Substitutions in a Nanobody Directed at a Bacterial RNA-Binding Protein

The target was an RNA-binding protein from a Planctomycetota bacterium.

Target sequence: MAGSNEISRRDGLTLAQAVKAAGLAETGGQGKFIIREGQIRVNGVPETKPGAQLKVGDRIAMDGEPEWIVTE

Starting nanobody, numbered sequentially along the chain: QVQLVESGGGVVQPGRSLRLSCAASGSTSGIIRMGWYRQAPGKQRELVASISGSGSSTNYADSVKGRFTISRDNSKNTMYLQMNSLKPEDTAVYYCYAYQLLQAGGTYTGLERYWGQGTQVTVSS

Predicted structure:
Amino acid sequence: MAGSNEISRRDGLTLAQAVKAAGLAETGGQGKFIIREGQIRVNGVPETKPGAQLKVGDRIAMDGEPEWIVTE
Amino acid sequence: QVQLVESGGGVVQPGRSLRLSCAASGSTSGIIRMGWYRQAPGKQRELVASISGSGSSTNYADSVKGRFTISRDNSKNTMYLQMNSLKPEDTAVYYCYAYQLLQAGGTYTGLERYWGQGTQVTVSS
Repeated sequence: MAGSNEISRRDGLTLAQAVKAAGLAETGGQGKFIIREGQIRVNGVPETKPGAQLKVGDRIAMDGEPEWIVTE
Repeated sequence: QVQLVESGGGVVQPGRSLRLSCAASGSTSGIIRMGWYRQAPGKQRELVASISGSGSSTNYADSVKGRFTISRDNSKNTMYLQMNSLKPEDTAVYYCYAYQLLQAGGTYTGLERYWGQGTQVTVSS
């Protein structure tokens, strides 16, 4: 892994929120579209539901970007 | 369609600096992310740095943090990578990339990724 990138789960974190927090999308609408297109993997598997709840330790990836890890 | 052209590569001694540029041309609206990869001979391509379309969010590989700075000039559709304190390990072809979110009639219709042709950076004594 080329970099250390973390997103805090806090009181809950959806994939759409994580994608925006990581800067992979500038708006919620962009993020939801990117997710629905299958461009985001969670733990190596494409996840197409923007509302998918993330757990501590989940790894989020998009081609061409560093992998992000969900933390507490 | 977006075309990406890199420039600024060269041969330099360790400890020196280079500034890479990536100029985007064509239909450039909707670029949501740009960045730099590098690839050394016999190695996997790796992310170096990336920046959001607005310029407000940056990411860096651990190996370059504190030495490289990515930035954007949105008025020129140009992204820069300032590379300081260069090491022999930074020797690679550096490629820029961009993600473009396509729209028609106010509706998103696709996500396109574009690559430049690459520019060689060689750091050696």

All structures and binding effects were predicted in silico rather than measured.

1. The first mutant, R33S + S54N, was a large regression in predicted binding from the starting design, the initial incumbent. Binder R33 had formed a salt bridge with target E65 and a hydrogen bond to the target backbone at G23, while binder S54 had hydrogen-bonded to target E26. The mutant could not be placed reliably, and the two effects could not be separated.

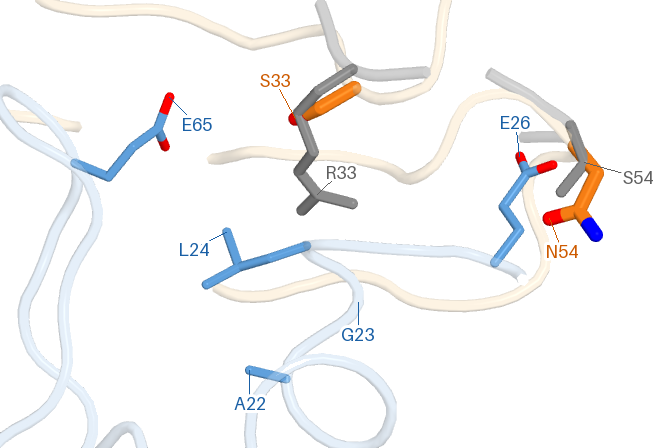
R33S + S54N beside target G23, E26 and E65, with old side chains in gray, new ones in orange and target residues in blue. These views use one predicted model apiece and draw its polar contacts as dashes; only those that persist from model to model count as bonds in the text.

2. Computationally, the binder carrying R33T bound less well than the incumbent. Its binding geometry was uncertain. Threonine, being short and uncharged, could not replace the salt bridge to target E65, which probably accounted for the loss.

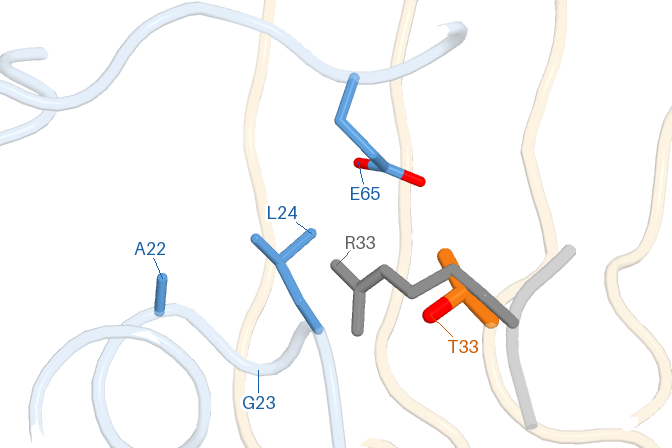
R33T near target A22, G23, L24 and E65.

3. Applied to the incumbent, I32N was predicted to be neutral for binding. Isoleucine had only grazed target L24, Q30 and I34, whereas asparagine hydrogen-bonded to the L24 backbone. Binder Y99 lost its hydrogen bond to the backbone of target D63, perhaps offsetting that gain.

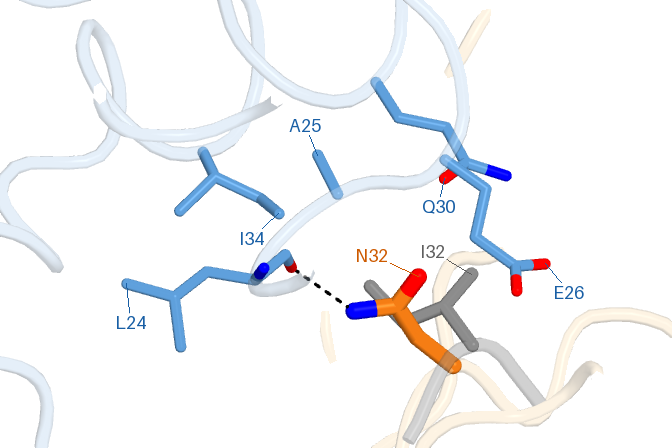
I32N near target L24, Q30 and I34.

4. Binding was modelled for A104S, which neither helped nor hurt. Neither alanine nor serine made lasting contact with the target from this CDR3 position.

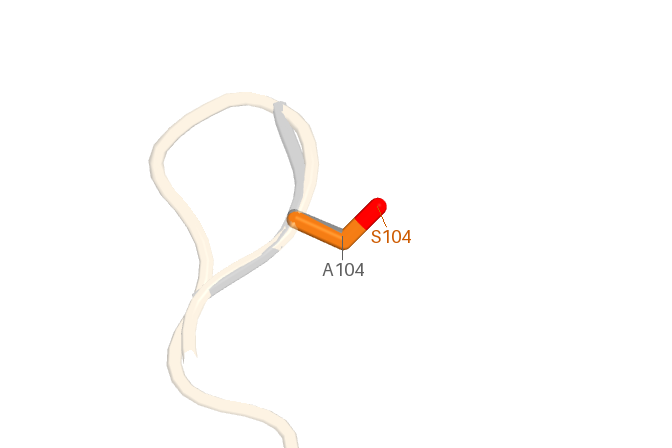
A104S, with no target residue close enough to be drawn.

5. Incorporating S56K did not appreciably alter predicted affinity. The CDR2 serine had lain just within reach of target E26, and lysine, despite its complementary charge, found no stable partner.

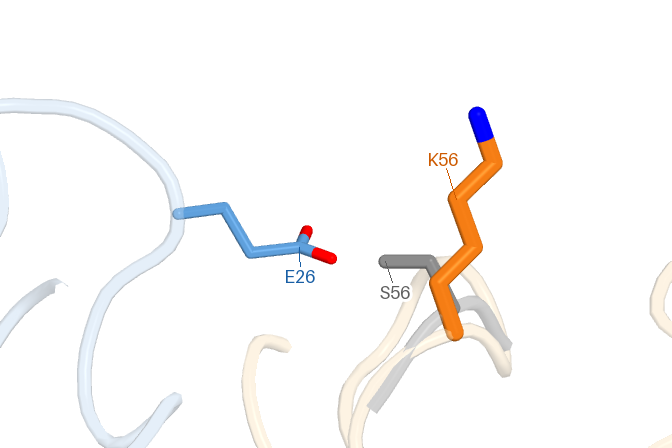
S56K near target E26.

6. Y108V was expected to weaken the complex severely. The CDR3 tyrosine had rested against G29, Q30 and F33 on a target helix. No dependable arrangement emerged for the mutant, but valine was probably too small to cover the same surface.

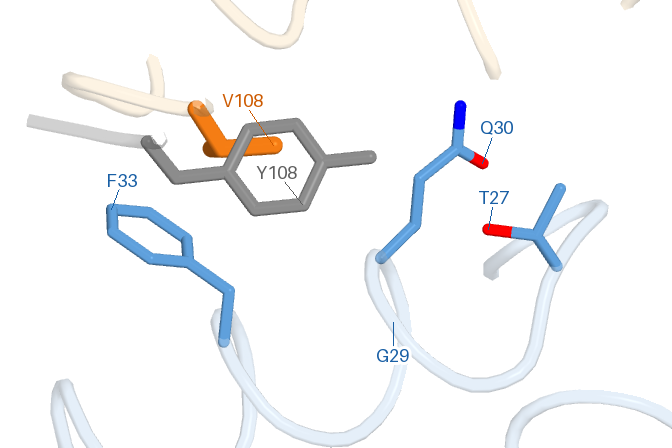
Y108V beside target G29, Q30 and F33.

7. I32T was a predicted step backward from the incumbent, and its position on the target remained uncertain. Threonine may have supplied neither isoleucine's light nonpolar contacts nor asparagine's hydrogen bond to target L24. Polarity alone was an unlikely cause, since asparagine had been tolerated at this CDR1 site.

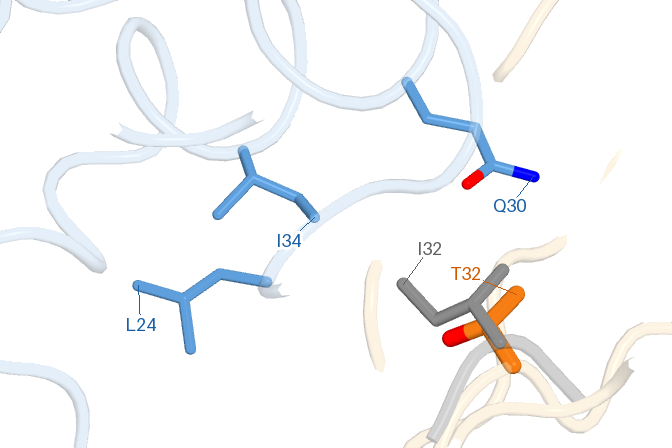
I32T near target L24, Q30 and I34.

8. In the calculations, the binder carrying S57I + L111S compared favorably with the incumbent and replaced it. In CDR2, isoleucine settled against target G23, which serine had only brushed; in CDR3, the new serine gave up most of leucine's contact with target Q39. Binder Y99 gained packing against target I34 and Q39, although it and binder Y97 lost hydrogen bonds to target D63 and E65, respectively. Better packing may have outweighed those losses, but neither substitution could be credited alone.

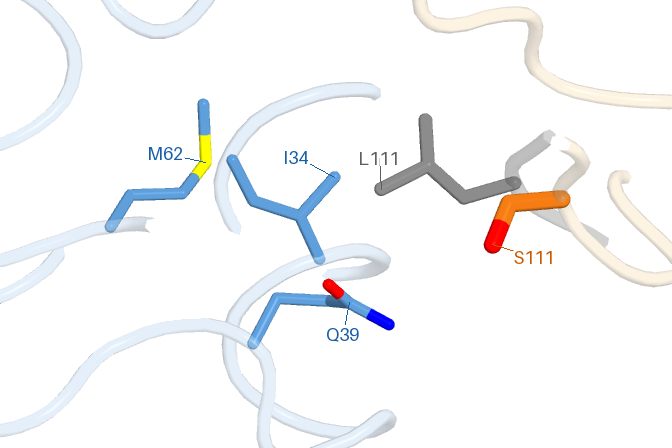
L111S near target I34, Q39 and M62.

9. In this new background, S56Y was predicted to have a neutral effect. Like lysine before it, tyrosine lost serine's marginal contact with target E26 and established no persistent replacement.

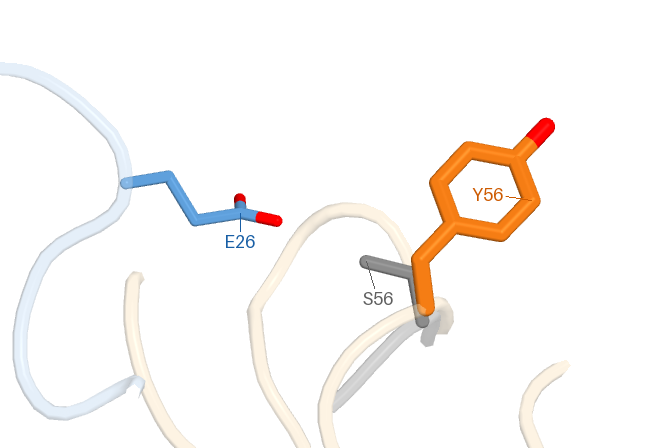
S56Y near target E26.

10. Binding was computed for S52K + Y108I, which hurt it greatly. Binder S52 had hydrogen-bonded to target E26, and binder Y108 had covered target Q30 and F33. Lysine may have been too long for the first site, or isoleucine a poor substitute for a flat ring at the second; no reliable structure was available to decide.

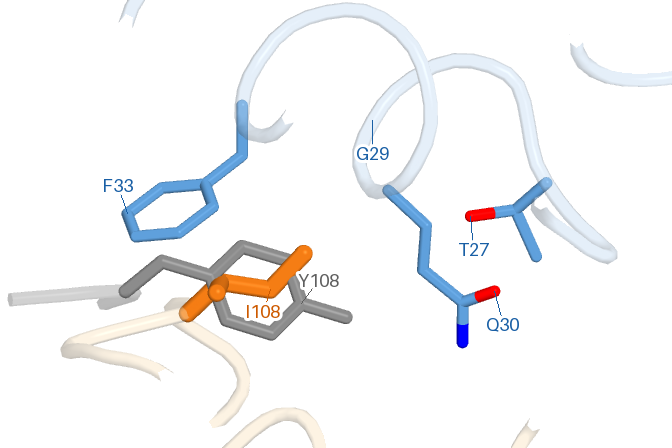
Y108I beside target G29, Q30 and F33.

11. Incorporating Y108K + S111G sharply reduced predicted affinity. Lysine kept contact with target F33 but not Q30, and glycine merely grazed target E37. Binder L101 also lost its packing against target Q30 and I34. CDR3 appeared to have loosened its hold on the helix, although either substitution could have contributed.

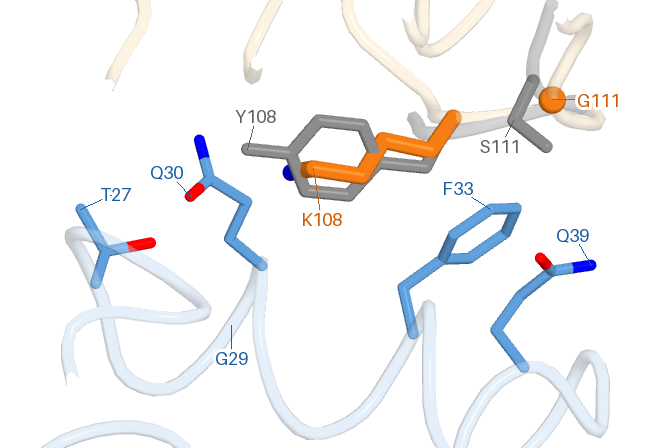
Y108K + S111G near target Q30, F33 and Q39.

12. Y99F was expected to strengthen the complex, and this mutant became the incumbent. The CDR3 ring lay against target I34, Q39 and M62 both before and after. Its hydroxyl had already lost its hydrogen bond, so removing it plausibly spared the cost of burying an unpaired polar group. Elsewhere, binder S111 gained a hydrogen bond to target Q39, while binder N59 lost one to target E65.

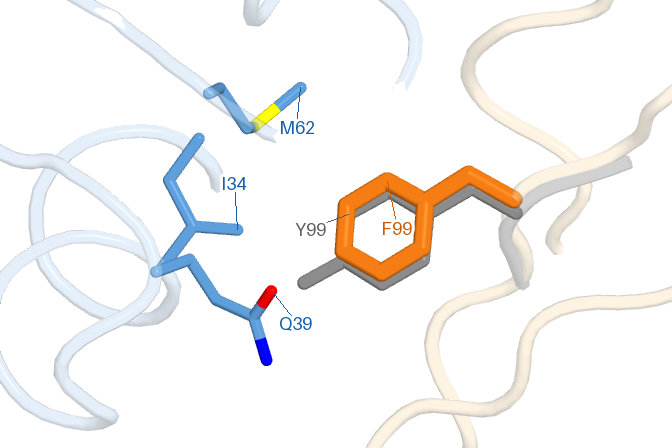
Y99F beside target I34, Q39 and M62.

13. Applied together, L101K + R113S were predicted to be highly detrimental. In CDR3, L101 had nestled against target Q30, F33 and I34, while R113 had hydrogen-bonded to target Q39 and the D63 backbone. The mutant had no convincing docked structure. Placing a charge on a largely nonpolar patch, removing the arginine's bonds, or both could have been responsible.

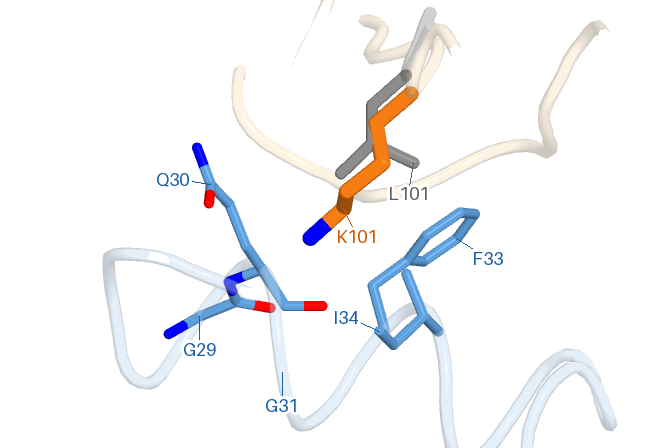
L101K, superimposed on the incumbent's pose, near target Q30, F33 and I34.

14. When Y97S was evaluated, it impaired modelled binding. Tyrosine, at the base of CDR3, had lain against target G64, whereas serine made no sustained contact. Binder R113 also lost its hydrogen bond to target Q39. Glycine leaves its backbone accessible to a flat ring, and serine was probably too short to reach it.

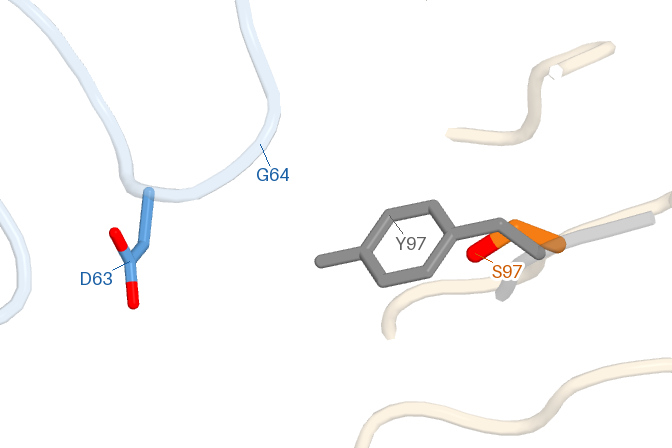
Y97S near target D63 and G64.

15. Introducing G53S + S111L lowered predicted affinity. The new CDR2 serine gained a hydrogen bond to target E26, but leucine exchanged binder S111's hydrogen bonds to target E37 and Q39 for simple packing. Those polar partners may have preferred serine, although losing the flexible glycine could also have mattered.

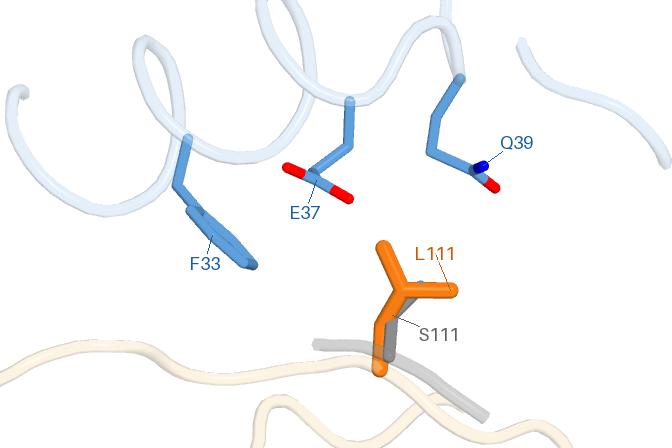
S111L near target F33, E37 and Q39.

16. Computationally, the S50H mutant compared unfavorably with the incumbent. The CDR2 serine had hydrogen-bonded to target E65, whereas histidine only skimmed target L24, E65 and W68. Binder R33 shifted its hydrogen bond from the backbone of target G23 to that of L24 and lost packing against G23 and E65, suggesting that the larger ring crowded the site.

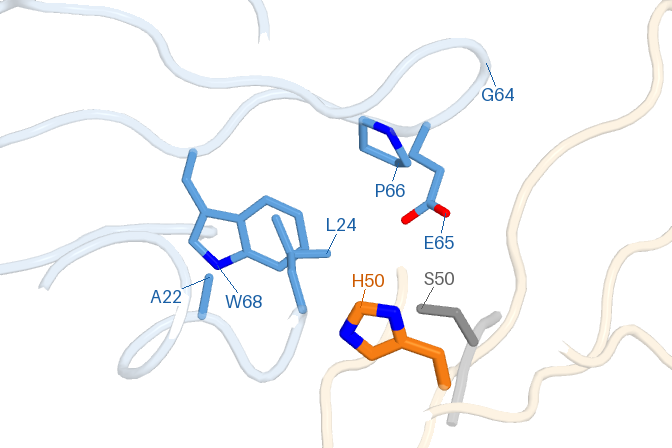
S50H near target L24, E65 and W68.

17. I57Q was predicted to benefit binding and was carried forward. Glutamine leaned against target G23 as isoleucine had, so local contacts did not explain the gain. The effect may have been indirect: binder N59 regained its hydrogen bond to target E65, and framework residue L47 gained contact with target G64.

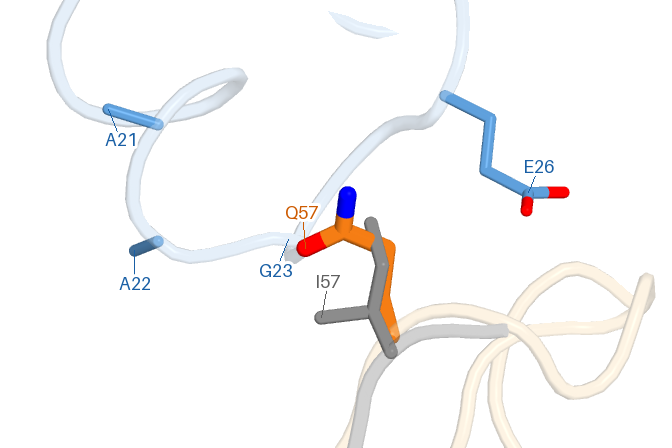
I57Q near target A22, G23 and E26.

18. Binding was calculated for N59V, which made no clear difference. The CDR2 asparagine had hydrogen-bonded to target E65 and touched target P66 and W68; valine retained only the P66 contact. The lost interactions apparently offered little net benefit, and the incumbent was kept.

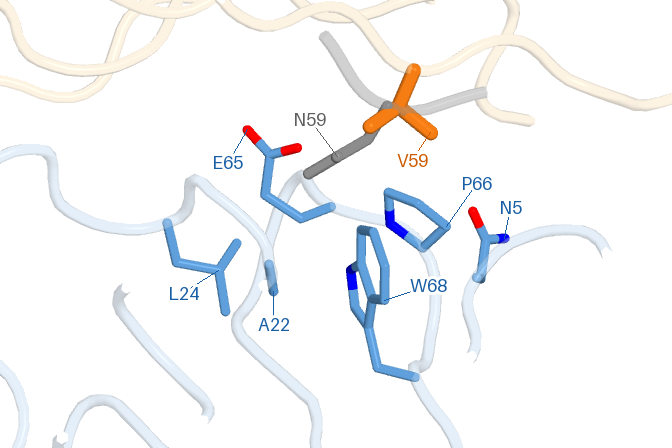
N59V beside target E65, P66 and W68.

19. Incorporating N59V + A104S left predicted affinity essentially unchanged. Valine again kept only the contact with target P66, and binder S104 did not engage the target, consistent with each substitution's behavior alone. Neither was adopted.

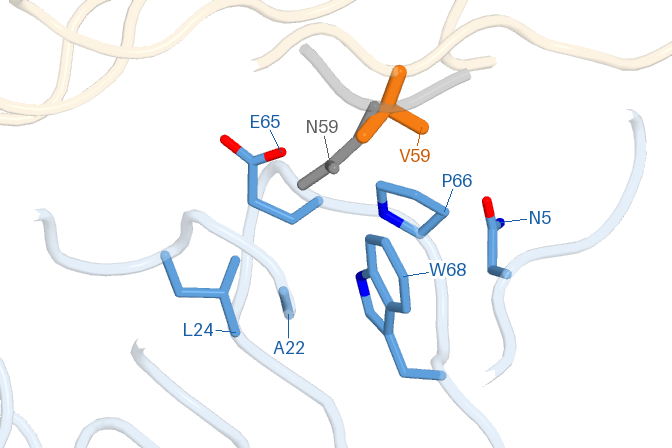
N59V in the double mutant, beside target E65, P66 and W68.

The best design was mutant 17, which differed from the start by S57Q + Y99F + L111S. Its predicted binding was far better than that of the starting nanobody, and its interface was modelled with confidence.

Final sequence: QVQLVESGGGVVQPGRSLRLSCAASGSTSGIIRMGWYRQAPGKQRELVASISGSGSQTNYADSVKGRFTISRDNSKNTMYLQMNSLKPEDTAVYYCYAFQLLQAGGTYTGSERYWGQGTQVTVSS

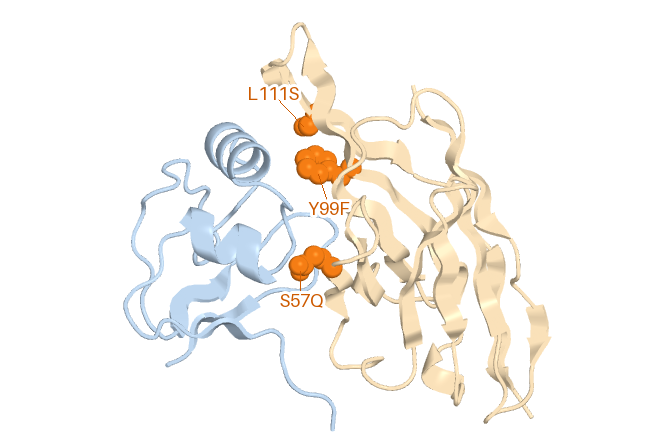
The final complex, with the target in pale blue, the binder in pale orange and the side chains changed by S57Q + Y99F + L111S as orange spheres.

Overall, the predictions favored aromatic and nonpolar side chains against target Q30, F33, I34 and M62. Binder F99, L101 and Y108 supplied these, with phenylalanine preferred to tyrosine at 99. Beside that patch, binder S111 and R113 provided hydrogen bonds to a polar rim formed by target E37, Q39 and D63, although neither position was varied alone.

Along the target's loops, the predictions favored arginine at binder position 33 and a small hydrogen-bonding serine at 50, both facing target E65, together with tyrosine at 97 against target G64. Binder Y37 and L47, never varied, also met G64. Binder S52 and S54 paired with target E26, and glutamine was preferred to isoleucine at 57, beside target G23.

The predictions argued against removing the binder's charge at 33, giving up its rings at 97 or 108, and placing histidine at 50 or threonine at 32. Lysine at 52 or 101 was suspect, but only on the evidence of double mutants. The substitutions tried at 56, 59 and 104 offered no predicted gain.